Designing a helical minibinder for an archaeal Toprim domain-containing protein

A site that mixes exposed hydrophobic side chains with lysines and arginines poses an awkward problem: a binder has to cover the greasy parts without burying charges that have no partner. The site here, on a Toprim domain-containing protein from Archaea, was of that kind.

The target sequence, possibly a single domain of the protein: MIEMRGKGSQKEARLERLKEEIIEYIAGVPDCSAADIVHYLSNERRMRNHGLTTRKVGLFIPRYLSDIIGFKLDNTTGKRLYRVAA

The starting binder, 63 residues long: HHHHNPEEEARHFEEMLRNVDRFDREFERAQAAGGVAAGERGDELFYQMAERELEREEERAQQ

Structure prediction before any mutation:
Amino acid sequence: MIEMRGKGSQKEARLERLKEEIIEYIAGVPDCSAADIVHYLSNERRMRNHGLTTRKVGLFIPRYLSDIIGFKLDNTTGKRLYRVAA
Amino acid sequence: HHHHNPEEEARHFEEMLRNVDRFDREFERAQAAGGVAAGERGDELFYQMAERELEREEERAQQ
Repeated sequence: MIEMRGKGSQKEARLERLKEEIIEYIAGVPDCSAADIVHYLSNERRMRNHGLTTRKVGLFIPRYLSDIIGFKLDNTTGKRLYRVAA
Repeated sequence: HHHHNPEEEARHFEEMLRNVDRFDREFERAQAAGGVAAGERGDELFYQMAERELEREEERAQQ
């Protein structure tokens, strides 16, 4: 079961890690913002080299995690507050 | 049934990131010109634009 490593394998690992880290954070910190997620991943998970921004997170979640993660808009700030979907 | 192709999914993810970088630069230029809201309030406008552009590219690729 040893897989040959290449650029495709590296890209697969990056995508899967990003999914897992975002889900884990939101599950532990409901109603967090994209800025909270980016700050956490960059500073606590050492994922700065992924080039994440709030805008990338905000597009990533609906396209890849929409069946797991939902959000509401904060009426005061206009921020998305993410939570695990019911 | 669709069988997931992890290599294809990862390729589409990388393409999406490149497209987002381009959209982000275009949106920042508009913000600098004073045409759109900055900060968190502007992000929803960005998401609406970016989702529309991604949908167009997906439709074009299917033709």

All structures were computed, as was every verdict on whether binding rose, fell or held steady; nothing was measured. Each candidate was made from the best design so far, called the parent.

The first candidate was F46H+E58Q. Binder Phe46 had rested against target Arg55 and Leu59, and binder Glu58 had formed a salt bridge with target Arg63. This binder was predicted to underperform the parent by a wide margin. It had no reliable bound pose, perhaps because it gave up both hydrophobic cover and a charge pair.

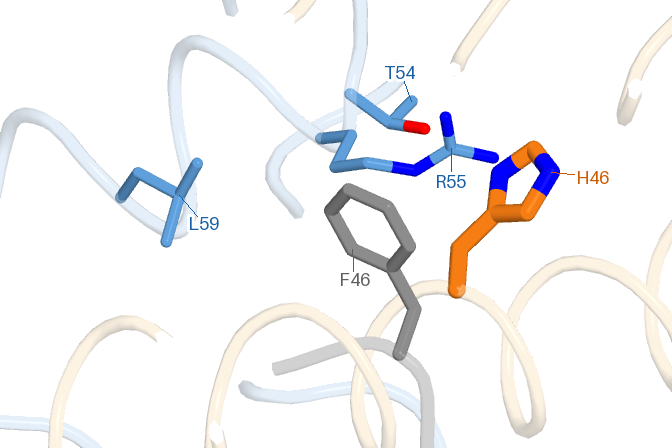
F46H, with the old side chain in gray, the new one in orange, and target Thr54, Arg55 and Leu59 in blue. These views use one predicted model apiece and draw its polar contacts as dashes; a bond that most other predictions lack is treated as absent in the text.

F27W+F46Q replaced the same ring along with binder Phe27, which lay against target Arg55. The variant was modelled as a far weaker binder than the parent. It could not be placed with confidence either. A polar amide is probably a poor neighbour for target Leu59, though the bulky tryptophan may have contributed.

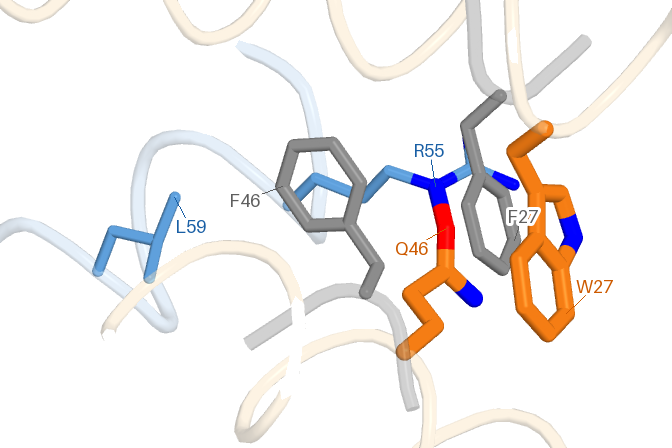
F27W+F46Q beside target Arg55 and Leu59.

F46Q+L54E paired that glutamine with a substitution at binder Leu54, which touched target Arg63. The expected effect on affinity was strongly detrimental. No dependable pose emerged, suggesting that an acid near the arginine could not make up for two lost hydrophobic side chains.

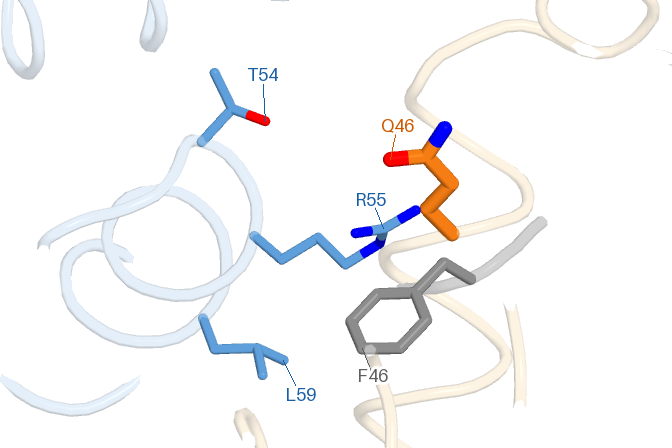
F46Q with target Thr54, Arg55 and Leu59.

E9H+E44Q replaced two binder acids. Glu9 had touched target Leu15 and paired with Lys19, while Glu44 had touched target Leu73 and paired with Arg80. The modelled complex appeared much less stable than the parent's. Its geometry was uncertain, but removing two negative charges facing a basic surface was a plausible cause.

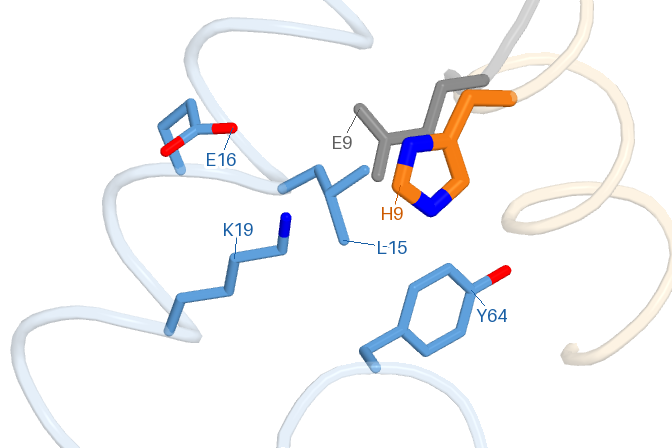
E9H near target Leu15, Glu16, Lys19 and Tyr64.

In M16F+D43E, binder Met16 had contacted target Phe60 and Tyr64, and binder Asp43 had paired with target Arg55. The outcome was a large predicted gain in binding, and this became the parent. Phe16 kept both aromatic neighbours and also reached target Leu59 and Arg63. Glu43 made no lasting contact, and binder Glu51 switched its salt bridge from target Arg63 to Arg80. The ring probably filled the hydrophobic patch better, although neither substitution was tested alone.

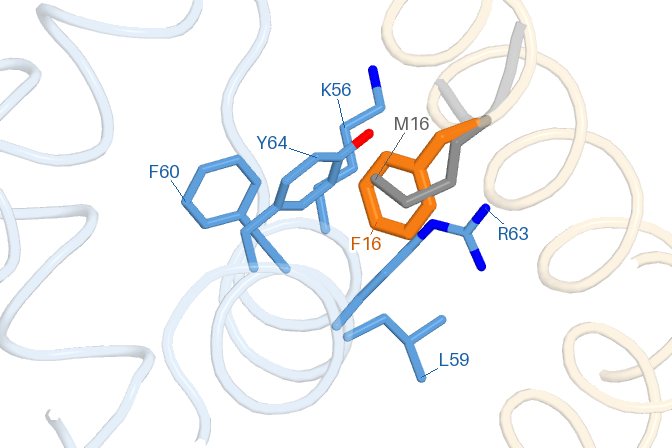
M16F among target Leu59, Phe60, Arg63 and Tyr64.

Next came Y47L+R56E. Binder Tyr47 had hydrogen-bonded to the backbone of target Thr54 and lain across Gly58, Leu59 and Arg80, whereas binder Arg56 had no regular target partner. This candidate was predicted to fall far short of the parent. Leu47 kept the packing but lost the hydrogen bond, Glu56 stayed unengaged, and binder Phe46 slipped off target Leu59. The tyrosine's ring and hydroxyl may have helped seat the second helix.

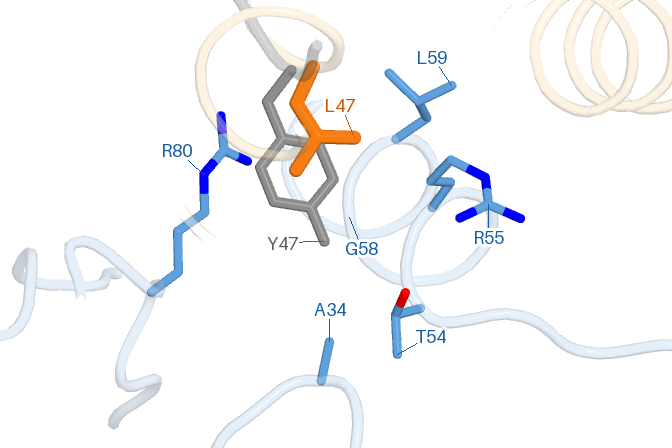
Y47L with target Thr54, Arg55, Gly58, Leu59 and Arg80.

D24S+E28D altered two binder acids that both formed salt bridges with target Arg55. The variant was computed to be a stronger binder and was carried forward. Ser24 touched the arginine and hydrogen-bonded to it, while Asp28 kept its salt bridge. One acid plus a small neutral partner may have suited that single charge better than two mutually repelling acids.

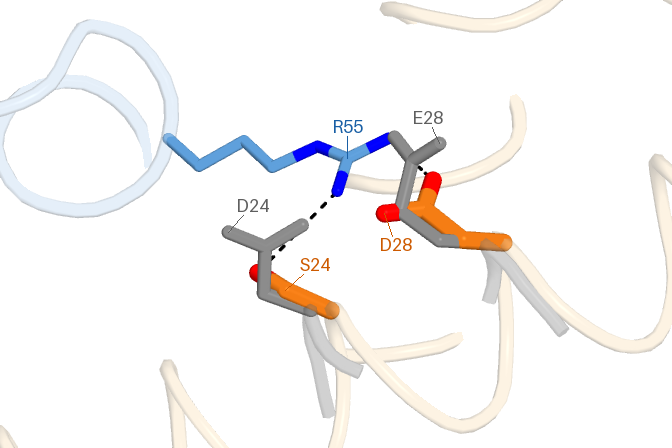
D24S+E28D around target Arg55.

L17M+V20L changed binder Leu17, which leaned on target Lys56, and binder Val20, which sat against target Arg55, Lys56 and Leu59. The predicted effect on affinity was severely detrimental. Met17 still met Lys56, but Leu20 lost Arg55, and binder Glu14 lost its salt bridge to target Lys11. Leucine may have been too long for the space, nudging the first helix aside.

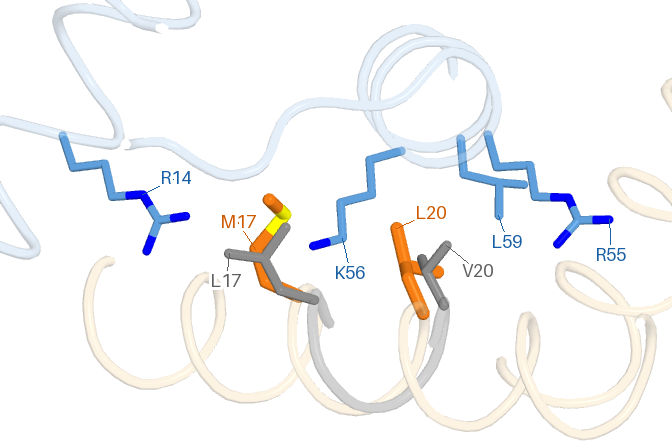
L17M+V20L with target Arg14, Arg55, Lys56 and Leu59.

In F27I+A50R, binder Phe27 had by then only grazed target Arg55, and binder Ala50 had sat against target Leu59. The computed complex appeared far less stable than the parent's. There was no trustworthy pose to inspect, but a long cation in place of alanine could both crowd the leucine and repel the target's nearby arginines.

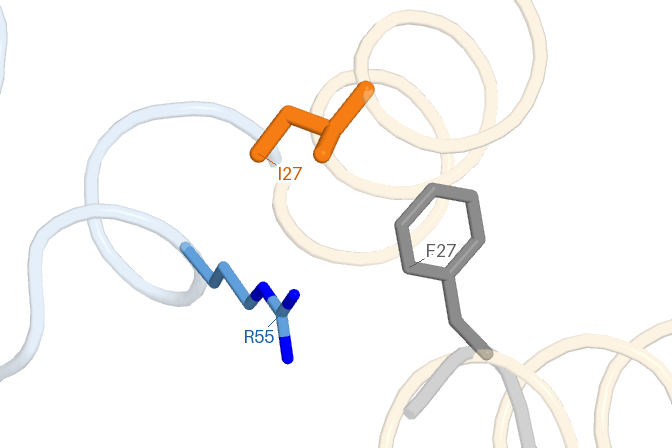
F27I overlaid on the parent's pose, beside target Arg55.

E7K+V20Y revisited binder Val20, in its niche among target Arg55, Lys56 and Leu59, and changed binder Glu7, which made a backbone hydrogen bond to target Glu12. The result was a large loss of predicted binding. Lys7 kept the backbone bond. Tyr20 gained a hydrogen bond to target Thr53 but left Leu59, and binder Glu14 again parted from target Lys11. As with leucine, excess size at position 20 seemed the likely trouble.

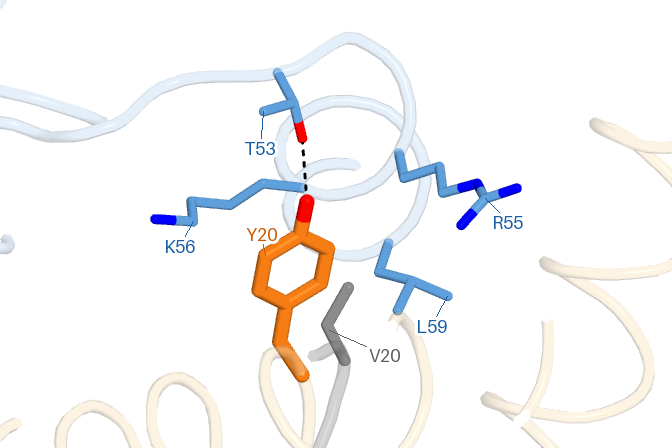
V20Y among target Thr53, Arg55, Lys56 and Leu59.

F16N+F46V replaced two binder rings that together covered target Arg55, Leu59, Phe60, Arg63 and Tyr64. This binder was expected to perform far below the parent. It found no convincing pose, presumably because the smaller side chains left much of the hydrophobic patch uncovered.

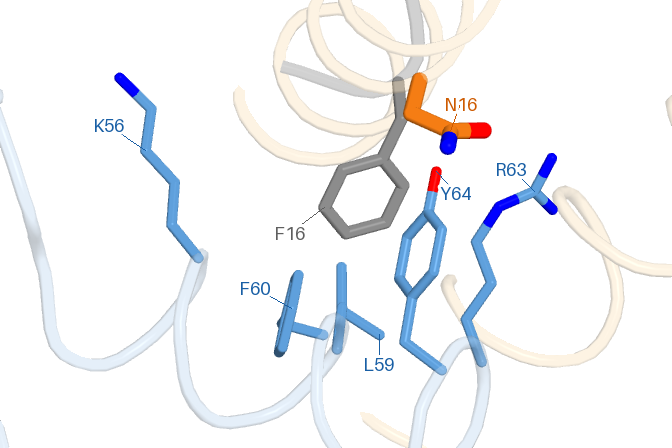
F16N overlaid on the parent's pose, with target Leu59, Phe60, Arg63 and Tyr64.

E40R+F46W changed binder Glu40, a loop residue touching target Thr77, and the binder ring over target Arg55 and Leu59. The variant was modelled as a weaker binder than the parent. Both new residues kept those contacts, but binder Glu7 lost its bond to target Glu12, and binder Phe13 lost target Arg14. The larger ring may have shifted the binder, or the new cation may have been unwelcome near target Lys79.

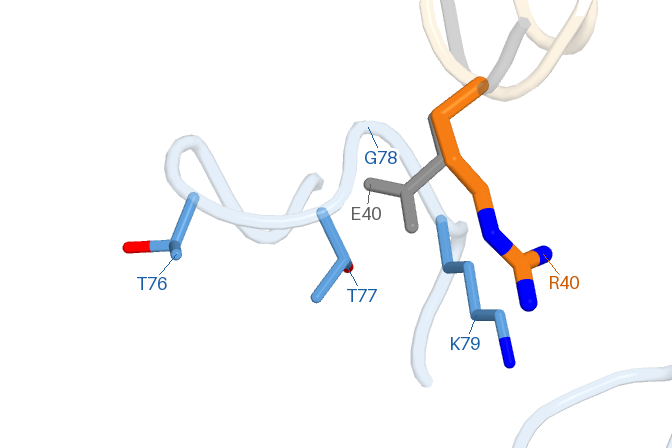
E40R beside target Thr76, Thr77, Gly78 and Lys79.

In P6K+L17Q, binder Pro6 had rested on target Glu12, and binder Leu17 on target Lys56. Essentially no effect on affinity was predicted, and the parent was retained. Lys6 only brushed target Glu12 and Glu16, as Gln17 did target His50 and Lys56. Either the old contacts mattered little, or gains such as a salt bridge from binder Glu43 to target Arg55 compensated.

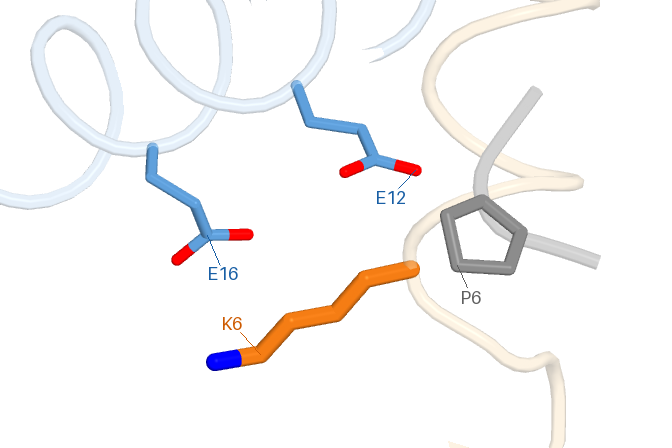
P6K near target Glu12 and Glu16.

E9A+E40P replaced binder Glu9 and Glu40, which in this parent touched target Leu15 and Thr77 without forming salt bridges. The modelled complex appeared more stable, and the candidate became the parent. Ala9 skimmed target Leu15, Pro40 skimmed target Thr77 and Gly78, and binder Gln31 gained a hydrogen bond to target Arg55. These contacts explained little; alanine may have steadied the helix and proline the loop.

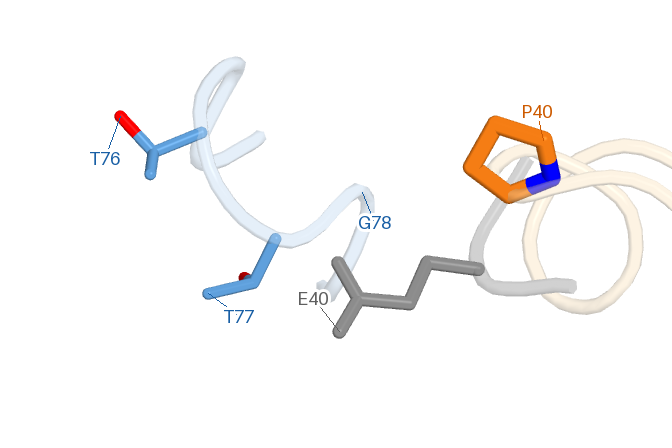
E40P beside target Thr76, Thr77 and Gly78.

R29E+G34A involved binder Arg29 and Gly34, neither in sustained contact with the target. The outcome was a large predicted loss of binding. No clear pose remained, and the contacts offered no explanation. The binder's own fold may have suffered, since loop glycines often adopt backbone angles that alanine disfavors.

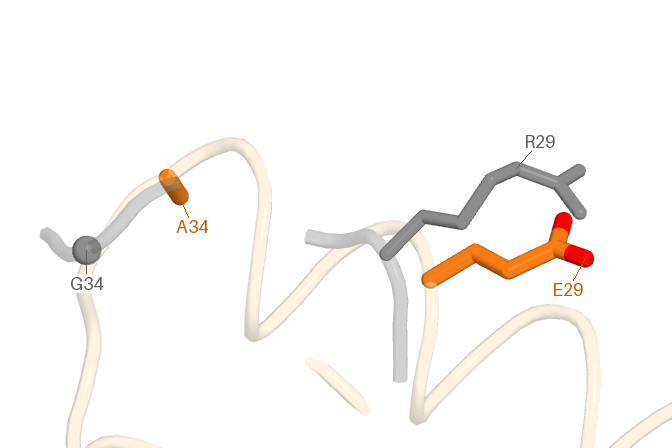
R29E+G34A overlaid on the parent's pose, with no target residue close enough to draw.

P40N+L54Q changed two light contacts: binder Pro40 by target Thr77 and Gly78, and binder Leu54 by target Arg63. This candidate was predicted to trail the parent badly. Its placement was unresolved, and such slight contacts hardly explained the drop. A looser loop or poorer packing within the binder may have been responsible.

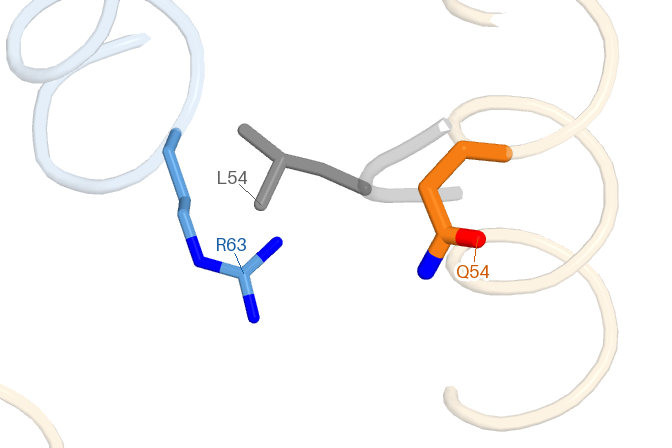
L54Q overlaid on the parent's pose, near target Arg63.

The best design therefore carried E9A+M16F+D24S+E28D+E40P+D43E. It had a confidently modelled interface and was predicted to bind far better than the starting binder.

Its sequence: HHHHNPEEAARHFEEFLRNVDRFSREFDRAQAAGGVAAGPRGEELFYQMAERELEREEERAQQ

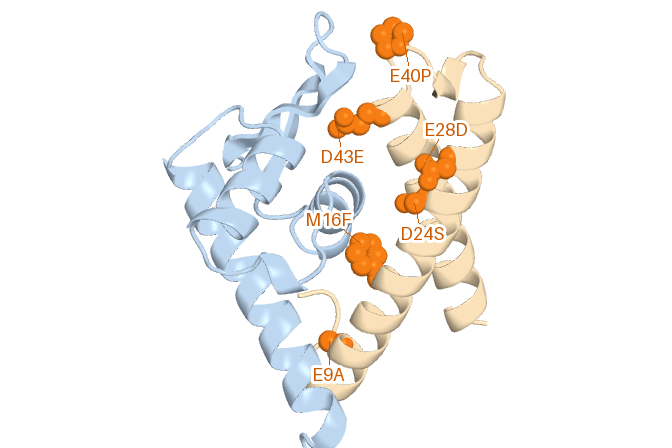
The whole final complex, with the target in pale blue, the binder in pale orange, and side chains that differ from the start as orange spheres.

Because substitutions came in pairs, the lessons for single positions are inferences. The predictions favored an aromatic core on the binder: Phe13 against target Leu15, Leu18, Phe60 and Tyr64, Phe16 spanning target Leu59, Phe60, Arg63 and Tyr64, Phe46 over target Arg55 and Leu59, and Tyr47 bonded to the backbone of target Thr54. Beside target Leu59, they favored keeping binder Val20 and Ala50 small and nonpolar.

Around that core, the favored design gave the target's cations acidic partners, with binder Glu14 meeting Lys11, Asp21 meeting Lys56, Glu44 and Glu51 meeting Arg80, and Glu58 meeting Arg63. Target Arg55 was held by binder Asp28 together with neutral Ser24 and Gln31. At the binder's edges, Ala9 and Pro40 were favored together, and positions 6 and 17 tolerated polar replacements. The predictions argued against replacing Phe46 or Tyr47, putting a small polar residue at 16, enlarging 20 or 50, stripping away salt-bridging acids, and assuming that a residue with little target contact is free to change.